# Side-chain substitutions in a minibinder against FliW

Target, the flagellar assembly factor FliW from Pontibacillus: MQVHTRFFDEITIEQDAVITFPNGLPGFLEEKEFVLLPIDENGIYQALQSIHSKEVCLVTLNPYTIYGDYEFDLDQATIDVLNIEKPEEVQVLSVATLREPFSQSTINLQAPIIVNVINRKAKQVILNSPIYQTKHPLQPKEGDDHART

Starting binder, a minibinder of 70 residues: SNIYRITAETFLKYMLSDKEIEEARRVFNILLKKYGPSEKFLEEFIKVLKKKGFKMEEIINLFNYFKLLQ

Folding the sequences together gives this model.
Amino acid sequence: MQVHTRFFDEITIEQDAVITFPNGLPGFLEEKEFVLLPIDENGIYQALQSIHSKEVCLVTLNPYTIYGDYEFDLDQATIDVLNIEKPEEVQVLSVATLREPFSQSTINLQAPIIVNVINRKAKQVILNSPIYQTKHPLQPKEGDDHART
Amino acid sequence: SNIYRITAETFLKYMLSDKEIEEARRVFNILLKKYGPSEKFLEEFIKVLKKKGFKMEEIINLFNYFKLLQ
Repeated sequence: MQVHTRFFDEITIEQDAVITFPNGLPGFLEEKEFVLLPIDENGIYQALQSIHSKEVCLVTLNPYTIYGDYEFDLDQATIDVLNIEKPEEVQVLSVATLREPFSQSTINLQAPIIVNVINRKAKQVILNSPIYQTKHPLQPKEGDDHART
Repeated sequence: SNIYRITAETFLKYMLSDKEIEEARRVFNILLKKYGPSEKFLEEFIKVLKKKGFKMEEIINLFNYFKLLQ
């Protein structure tokens, strides 16, 4: 299928590459279908691109690339909505806000996107932990790469 | 009710087989013993795992995870 993207013009994707958000994204409740597209040569950043709306595109990455001690519990509501049977079925994506200079870029650890890699259903959840904020440094200094205190 | 705890290990097992994780752990331990916690250690860890076919994202996540366990 053809998808108009924010950063890569029009691309062709397989139907089984589509990620479905049954409840939409917070702030974009009508946007339910997305694809992950690699952005950089090393595959660290990915575009979560709406297949219907070119302008709806989030920059994402695996939060463990930056913050190795990041951890949280999935609640039963999320497990049920996504039909998660094992924790190993979970892919975690965090939304990044890229800034100029890049050293001012941030990652949202408060609201991870949970993807069930088996059925490709996803949901953005909000964690109740006071230590996870919407703005953590994307480039922490050595020794400051701990999300927990 | 069922609660699943999501950690770096959970995500590494999604990316890599147990054999790949164990191989990387052995490399980490050998190089840590040889070079100590140094910039040289990180450079050699990346170099060795790239030669073994690991992707850069995998290498960074493995390093961070094993460093956490120290």

The site on FliW combined an exposed loop, running from Tyr67 to Leu74 and rich in acidic and hydrophobic residues, with a neighbouring surface formed by Tyr64, Thr65, Pro87 and the strand from Val90 to Val92. In the starting design, the binder's N-terminal loop lay along that target loop. Its first helix faced target Tyr64, Pro87 and Gln91, and its fourth helix covered the area around target Ile44 and Thr65.

All structures here were computed, and each reported effect rests on a computed assessment of the interface, not on a measurement.

## 1. T7Y

T7Y left the binder's predicted hold on the target far looser than that of the starting design. Binder Thr7, in the loop just before helix 1, had only grazed target Tyr64, Tyr70 and Glu71. The tyrosine variant could not be placed reliably, so its contacts were unknown. A lightly touching residue may still have little room around it, and the large ring probably did not fit. The starting design remained the running best.

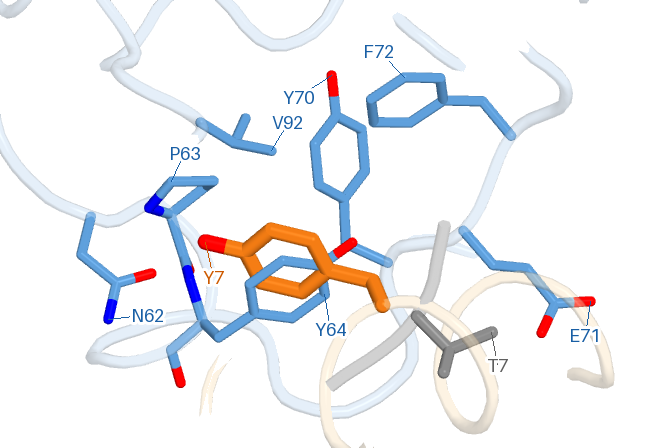
T7Y overlaid on the earlier pose, with the old side chain in gray, the new one in orange and target residues, including Tyr64, Tyr70 and Glu71, in blue. Each close-up shows one of several predicted models, with close polar atoms joined by dashes; the discussion ignores those that don't recur across predictions.

## 2. T7S

T7S was likely a wash for predicted binding. Serine kept the same faint contact with target Tyr64, Tyr70 and Glu71, while binder Arg5 gained packing against target Asp73. Serine retains threonine's hydroxyl but lacks its methyl group, which suggested that the methyl contributed little. The substitution was not kept.

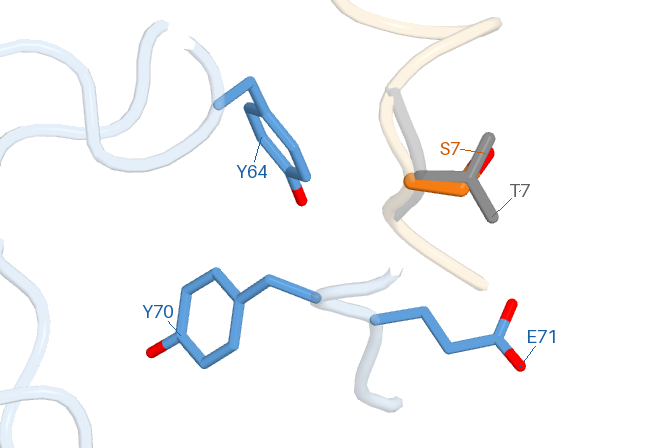
T7S beside target Tyr64, Tyr70 and Glu71.

## 3. M15Y+E57Y

Following M15Y+E57Y, the binder was predicted to bind more weakly. Binder Met15, in helix 1, had brushed target Asn62, and binder Glu57, in helix 4, had rested against target Ile44. No dependable arrangement emerged for the variant. The aromatic rings may have crowded this part of the site, but neither was tested alone, so the loss could not be assigned to either. Both were dropped.

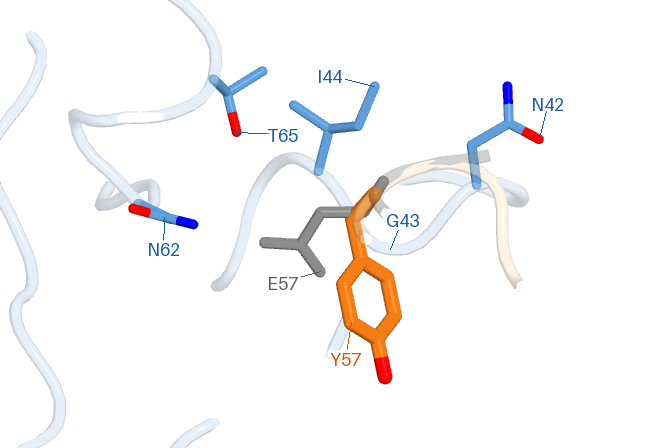
E57Y near target Asn42, Ile44, Asn62 and Thr65.

## 4. R5D

The binder with R5D fell far short of the running best in predicted binding. Arg5, in the binder's N-terminal loop, had formed salt bridges with target Glu71 and Asp73, although it also lay near the like charge of target Arg148. With aspartate, the binder's position became uncertain. The charge reversal presumably replaced attraction to the acidic target loop with repulsion, and Arg5 was retained.

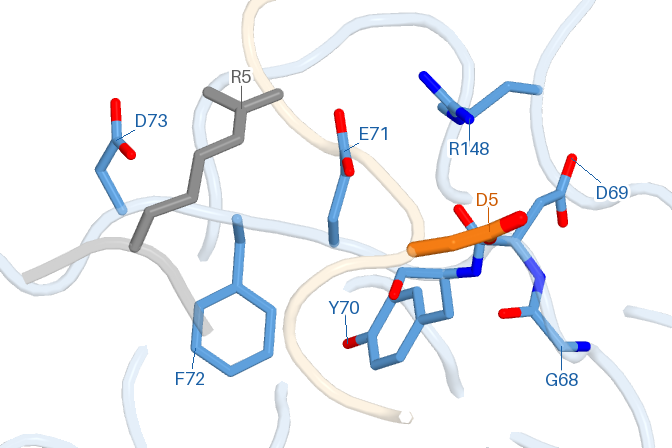
R5D superimposed on the earlier pose, near target Glu71, Asp73 and Arg148.

## 5. T7L

The T7L variant was modelled as a far worse binder than the running best. Where binder Thr7 had sat lightly against target Tyr64, Tyr70 and Glu71, leucine gave no trustworthy complex to inspect. Taken with tyrosine and serine, this suggested that position 7 needed a small side chain. A hydroxyl close to the backbone may also have mattered, since threonine and serine often cap the start of a helix. Thr7 stayed.

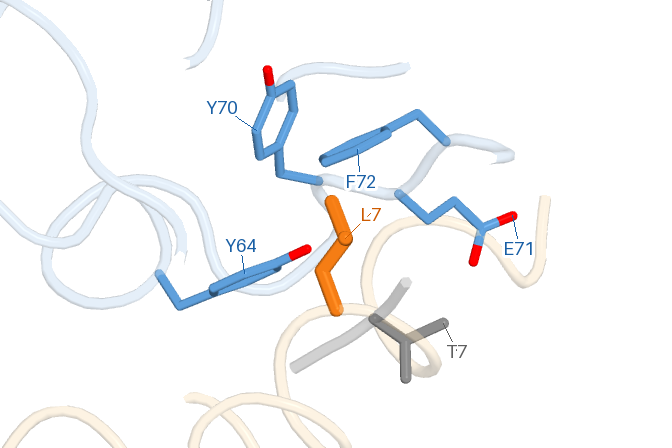
T7L placed on the earlier pose, among target Tyr64, Tyr70, Glu71 and Phe72.

## 6. T10N

For the T10N variant, computed binding at the interface was about the same. Thr10, in binder helix 1, had packed against target Pro87, whereas asparagine only skimmed it. Loosening this small nonpolar contact apparently cost little, and the running best was unchanged.

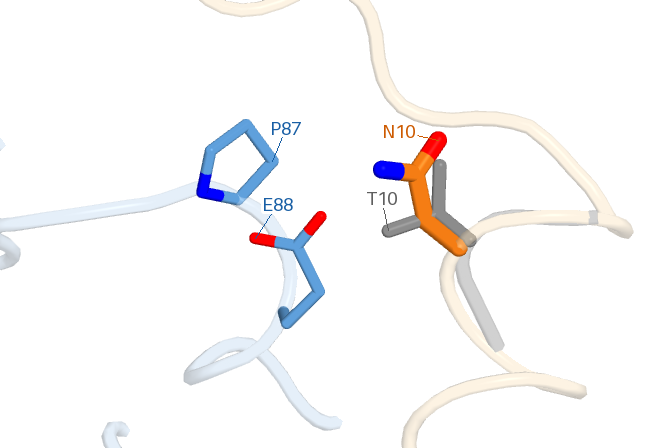
T10N next to target Pro87 and Glu88.

## 7. Y14G

Y14G left the binder's predicted hold on the target tighter than that of the running best. Tyr14, in binder helix 1, had lain against target Gln91 and Val117. Glycine made only marginal contact with target Glu88 and Gln91, and binder Asn61 also lost its hydrogen bonds to target Thr65.

These losses did not explain the gain, particularly as glycine usually destabilizes a helix. One possibility was that the bulky ring had hindered the seating of helix 1. Y14G was carried forward.

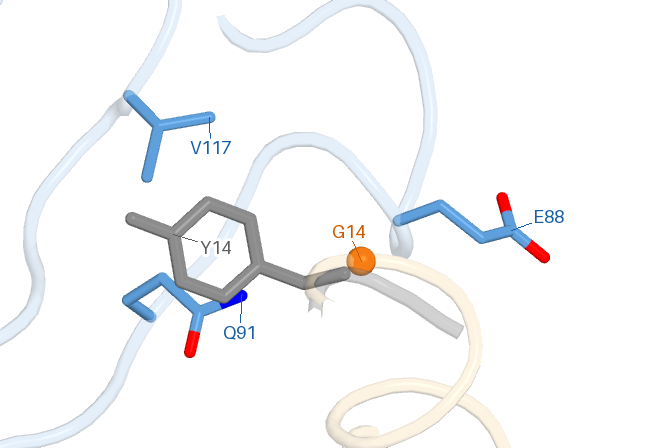
Y14G facing target Glu88, Gln91 and Val117.

## 8. I6E

I6E was likely a large setback for predicted binding. Ile6, in the binder's N-terminal loop, had nestled among target Phe72, Leu74, Pro87 and Val90, with its backbone hydrogen-bonded to that of Phe72. The glutamate variant had no reliable placement. Burying a carboxylate among nonpolar groups strips away its water without offering polar partners, which probably accounted for the loss. Ile6 was kept.

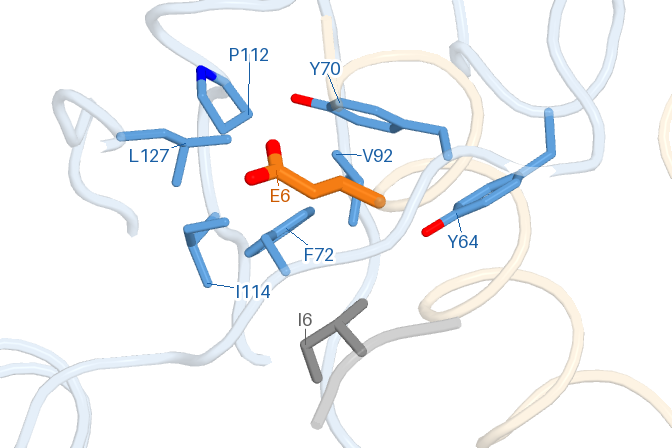
I6E overlaid on the earlier pose, near target Tyr64, Tyr70, Phe72 and Val92.

## 9. Y4G+I60M

Following Y4G+I60M, the binder was expected to bind far more strongly. Tyr4, in the binder's N-terminal loop, had packed against target Ile79 and the stretch from Ile84 to Pro87, and had hydrogen-bonded to the backbone of Glu85. Glycine kept only the backbone hydrogen bond to target Leu74. Binder Ile3 moved from target Asp73 to Ile84 and Glu85, taking over part of the vacated surface, and binder Asn2 lost its backbone hydrogen bond to target Gln76.

In helix 4, binder Ile60 had touched target Ile44 and Thr65. Methionine kept the Thr65 contact, while binder Met56 picked up Ile44. Glycine's flexibility may have let the loop settle more comfortably, but no variant separated the two substitutions. Both entered the running best.

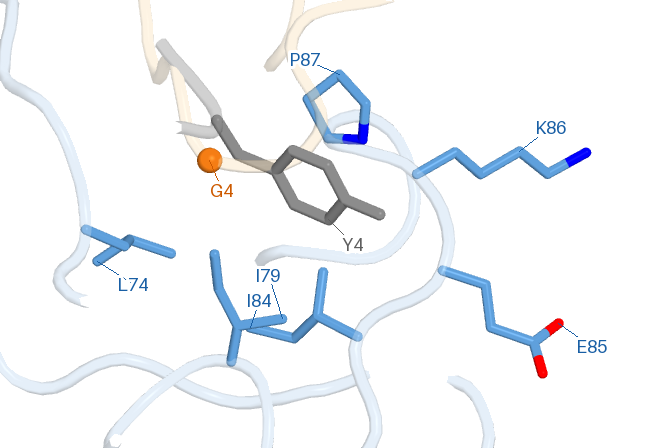
Y4G with target Leu74, Ile79 and Ile84 through Pro87.

## 10. I3E+K67S

The binder with I3E+K67S was predicted to underperform the running best by a wide margin. Binder Ile3 had leaned on target Ile84 and Glu85, and Lys67, in binder helix 4, had formed a salt bridge with target Asp145. The variant's binding mode was unresolved. Glutamate may have been repelled by target Glu85, and serine could not supply a salt bridge, so either or both could have been responsible. Neither was kept.

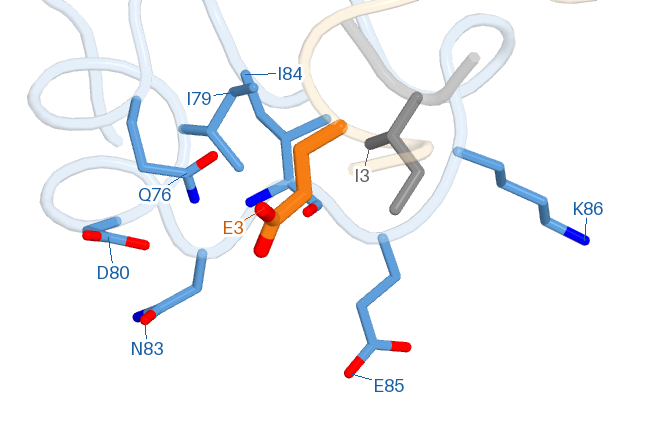
I3E set onto the earlier pose, near target Ile79, Asp80, Ile84 and Glu85.

## 11. F11Q

The F11Q variant was modelled as a better binder than the running best. Phe11, in binder helix 1, had packed against target Asn62, Tyr64, Gln91 and Val92. Glutamine still met Tyr64 and Val92, and added hydrogen bonds to the target backbone at Val90 and Val92. Elsewhere, binder Asn61 exchanged a hydrogen bond to target Asn62 for one to the backbone of Thr65, and binder Thr7 lost packing against target Glu71.

A side-chain amide can both donate and accept hydrogen bonds, so glutamine probably satisfied backbone groups of the target strand that a phenyl ring could only cover. F11Q was carried forward.

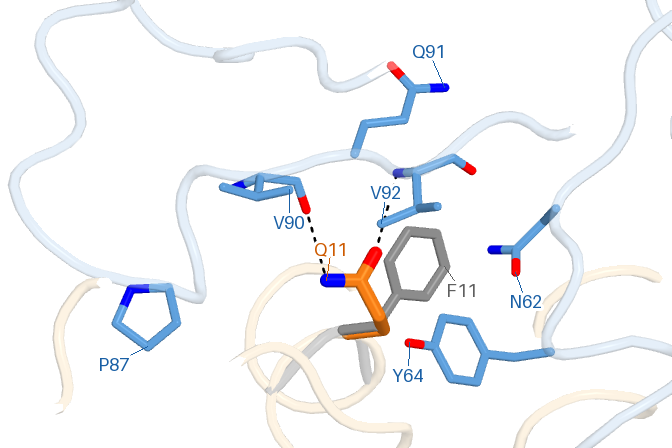
F11Q beside target Tyr64, Val90, Gln91 and Val92.

## 12. A8L+K13F

For the A8L+K13F variant, computed binding at the interface was worse. Both positions lay in binder helix 1. Leucine kept alanine's contact with target Tyr64 and reached target Gly68, which binder Leu68 now touched too. Phenylalanine, like the lysine before it, scarcely met target Glu88.

The added packing did not account for the decline. Leucine may have been too large, or a positive charge near Glu88 may have been useful at a distance. The pair was dropped.

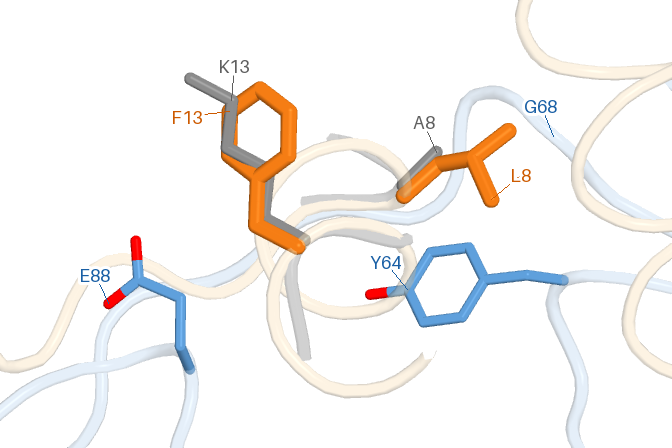
A8L+K13F with target Tyr64, Gly68 and Glu88.

## 13. I3K

I3K left the binder's predicted hold on the target about as it was. Binder Ile3 had contacted target Ile84 and Glu85, and lysine lay against Ile79 and Glu85 without forming a salt bridge. Binder Arg5 gained packing with target Phe72, while binder Asn61 lost its hydrogen bond to the backbone of target Thr65. Lysine's long hydrocarbon stem plausibly stood in for isoleucine. The running best kept Ile3.

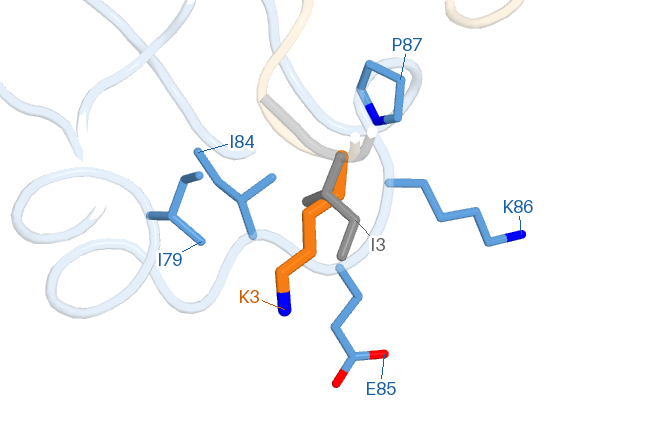
I3K near target Ile79, Ile84 and Glu85.

## 14. I3Q+Q11S

I3Q+Q11S was likely a setback for predicted binding. At binder position 3, packing against target Ile84 and Glu85 gave way to glancing contact along Ile84 to Pro87. At position 11, serine still touched target Tyr64 but lost the packing with Val92 and the hydrogen bonds to the backbone of Val90 and Val92. Serine was presumably too short to reach the strand, although both positions lost contacts and neither could be blamed alone. The running best stood.

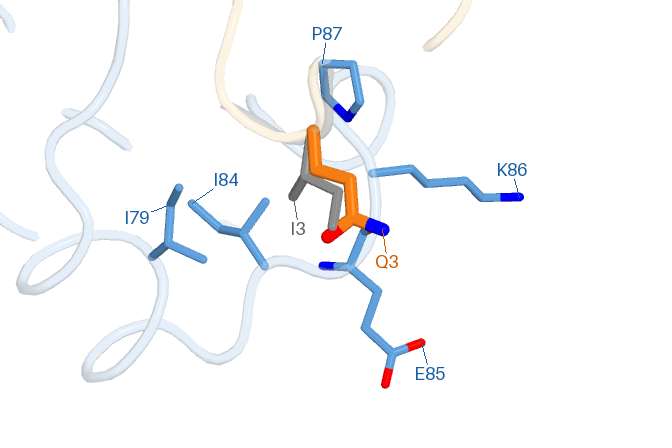
I3Q alongside target Ile79 and Ile84 through Pro87.

## 15. N2K

Following N2K, the binder was expected to bind about as strongly as before. Asn2, near the tip of the binder's N-terminal loop, had hardly touched target Pro87, and lysine only brushed target Asp73 and Pro87. The new charge formed no salt bridge, probably because the position was too peripheral. It was not adopted.

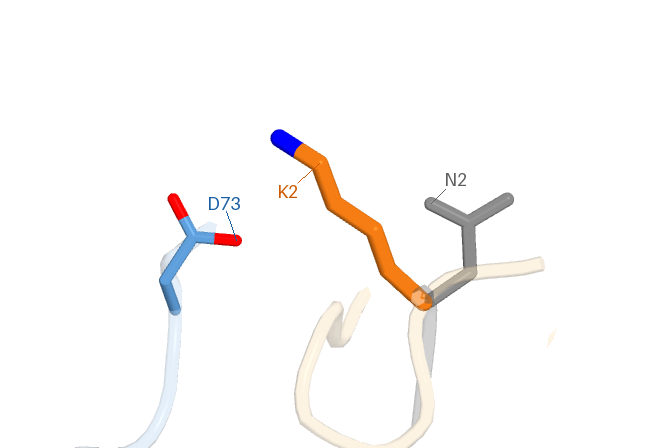
N2K near target Asp73.

## 16. R5L+I6A

The binder with R5L+I6A greatly underperformed the running best in the prediction. Binder Arg5 had paired with target Glu71 and Asp73, and binder Ile6 had occupied the patch formed by target Phe72, Leu74, Pro87 and Val90. The variant could not be positioned with any certainty. Losing both the charge and most of the hydrophobic side chain probably unseated the loop. This agreed with R5D and I6E, though the share of each substitution here was unknown. Neither was kept.

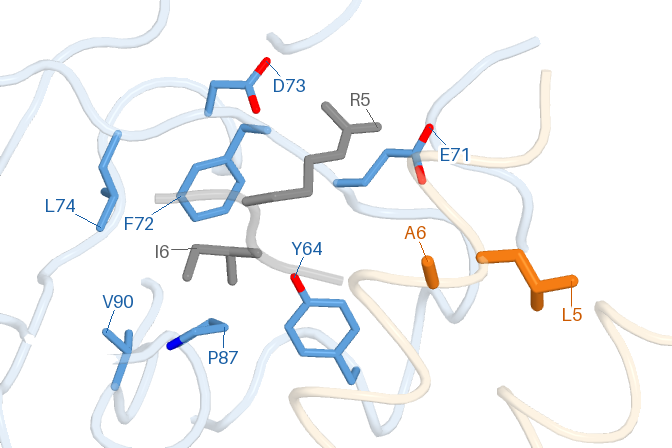
R5L+I6A overlaid on the earlier pose, with target Glu71 through Leu74, Pro87 and Val90.

## The final design

The best design overall carried Y4G+F11Q+Y14G+I60M. It was predicted to bind far better than the starting design, and its interface was modelled with confidence.

Final sequence: SNIGRITAETQLKGMLSDKEIEEARRVFNILLKKYGPSEKFLEEFIKVLKKKGFKMEEIMNLFNYFKLLQ

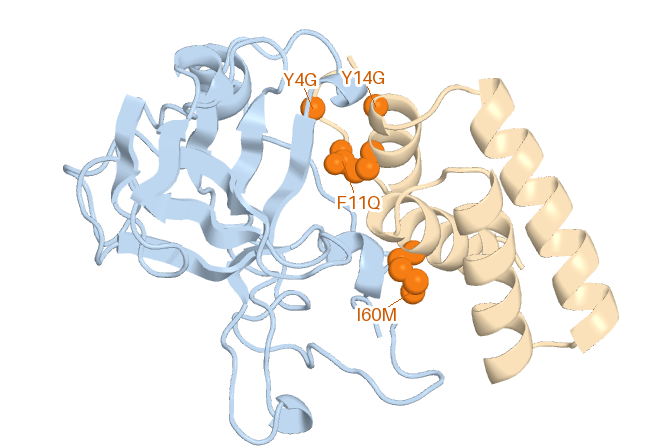
The whole final complex, with the target in pale blue, the binder in pale orange and the substituted positions as orange spheres.

## What FliW wanted from a binder

The predictions favored an N-terminal binder loop whose backbone, at positions 4 and 6, paired with target Leu74 and Phe72. Along that loop they favored arginine at position 5 for target Glu71 and Asp73, a substantial hydrophobic side chain such as isoleucine at position 6, and a small threonine or serine at position 7. Position 3 accepted isoleucine or lysine, each able to pack against target Glu85.

In binder helix 1, they favored glutamine at position 11, where it reached the backbone of target Val90 and Val92, and glycine over tyrosine at position 14. Binder Gly4 and Met60 were favored as a pair, while positions 2 and 10 tolerated the substitutions tried. Helix 4 completed the modelled interface, with binder Met56 against target Ile44, binder Asn61 and Asn64 bonded to the backbone of target Thr65, and binder Lys67 paired with target Asp145, though none of these was tested alone.

The predictions argued against acidic residues at binder positions 5 and 6 and against bulk at position 7. On the weaker evidence of paired substitutions, they also discouraged an acid at position 3, shortened side chains at 6, 11 or 67, loss of the charge at 5, and bulky replacements at 8, 13, 15 or 57.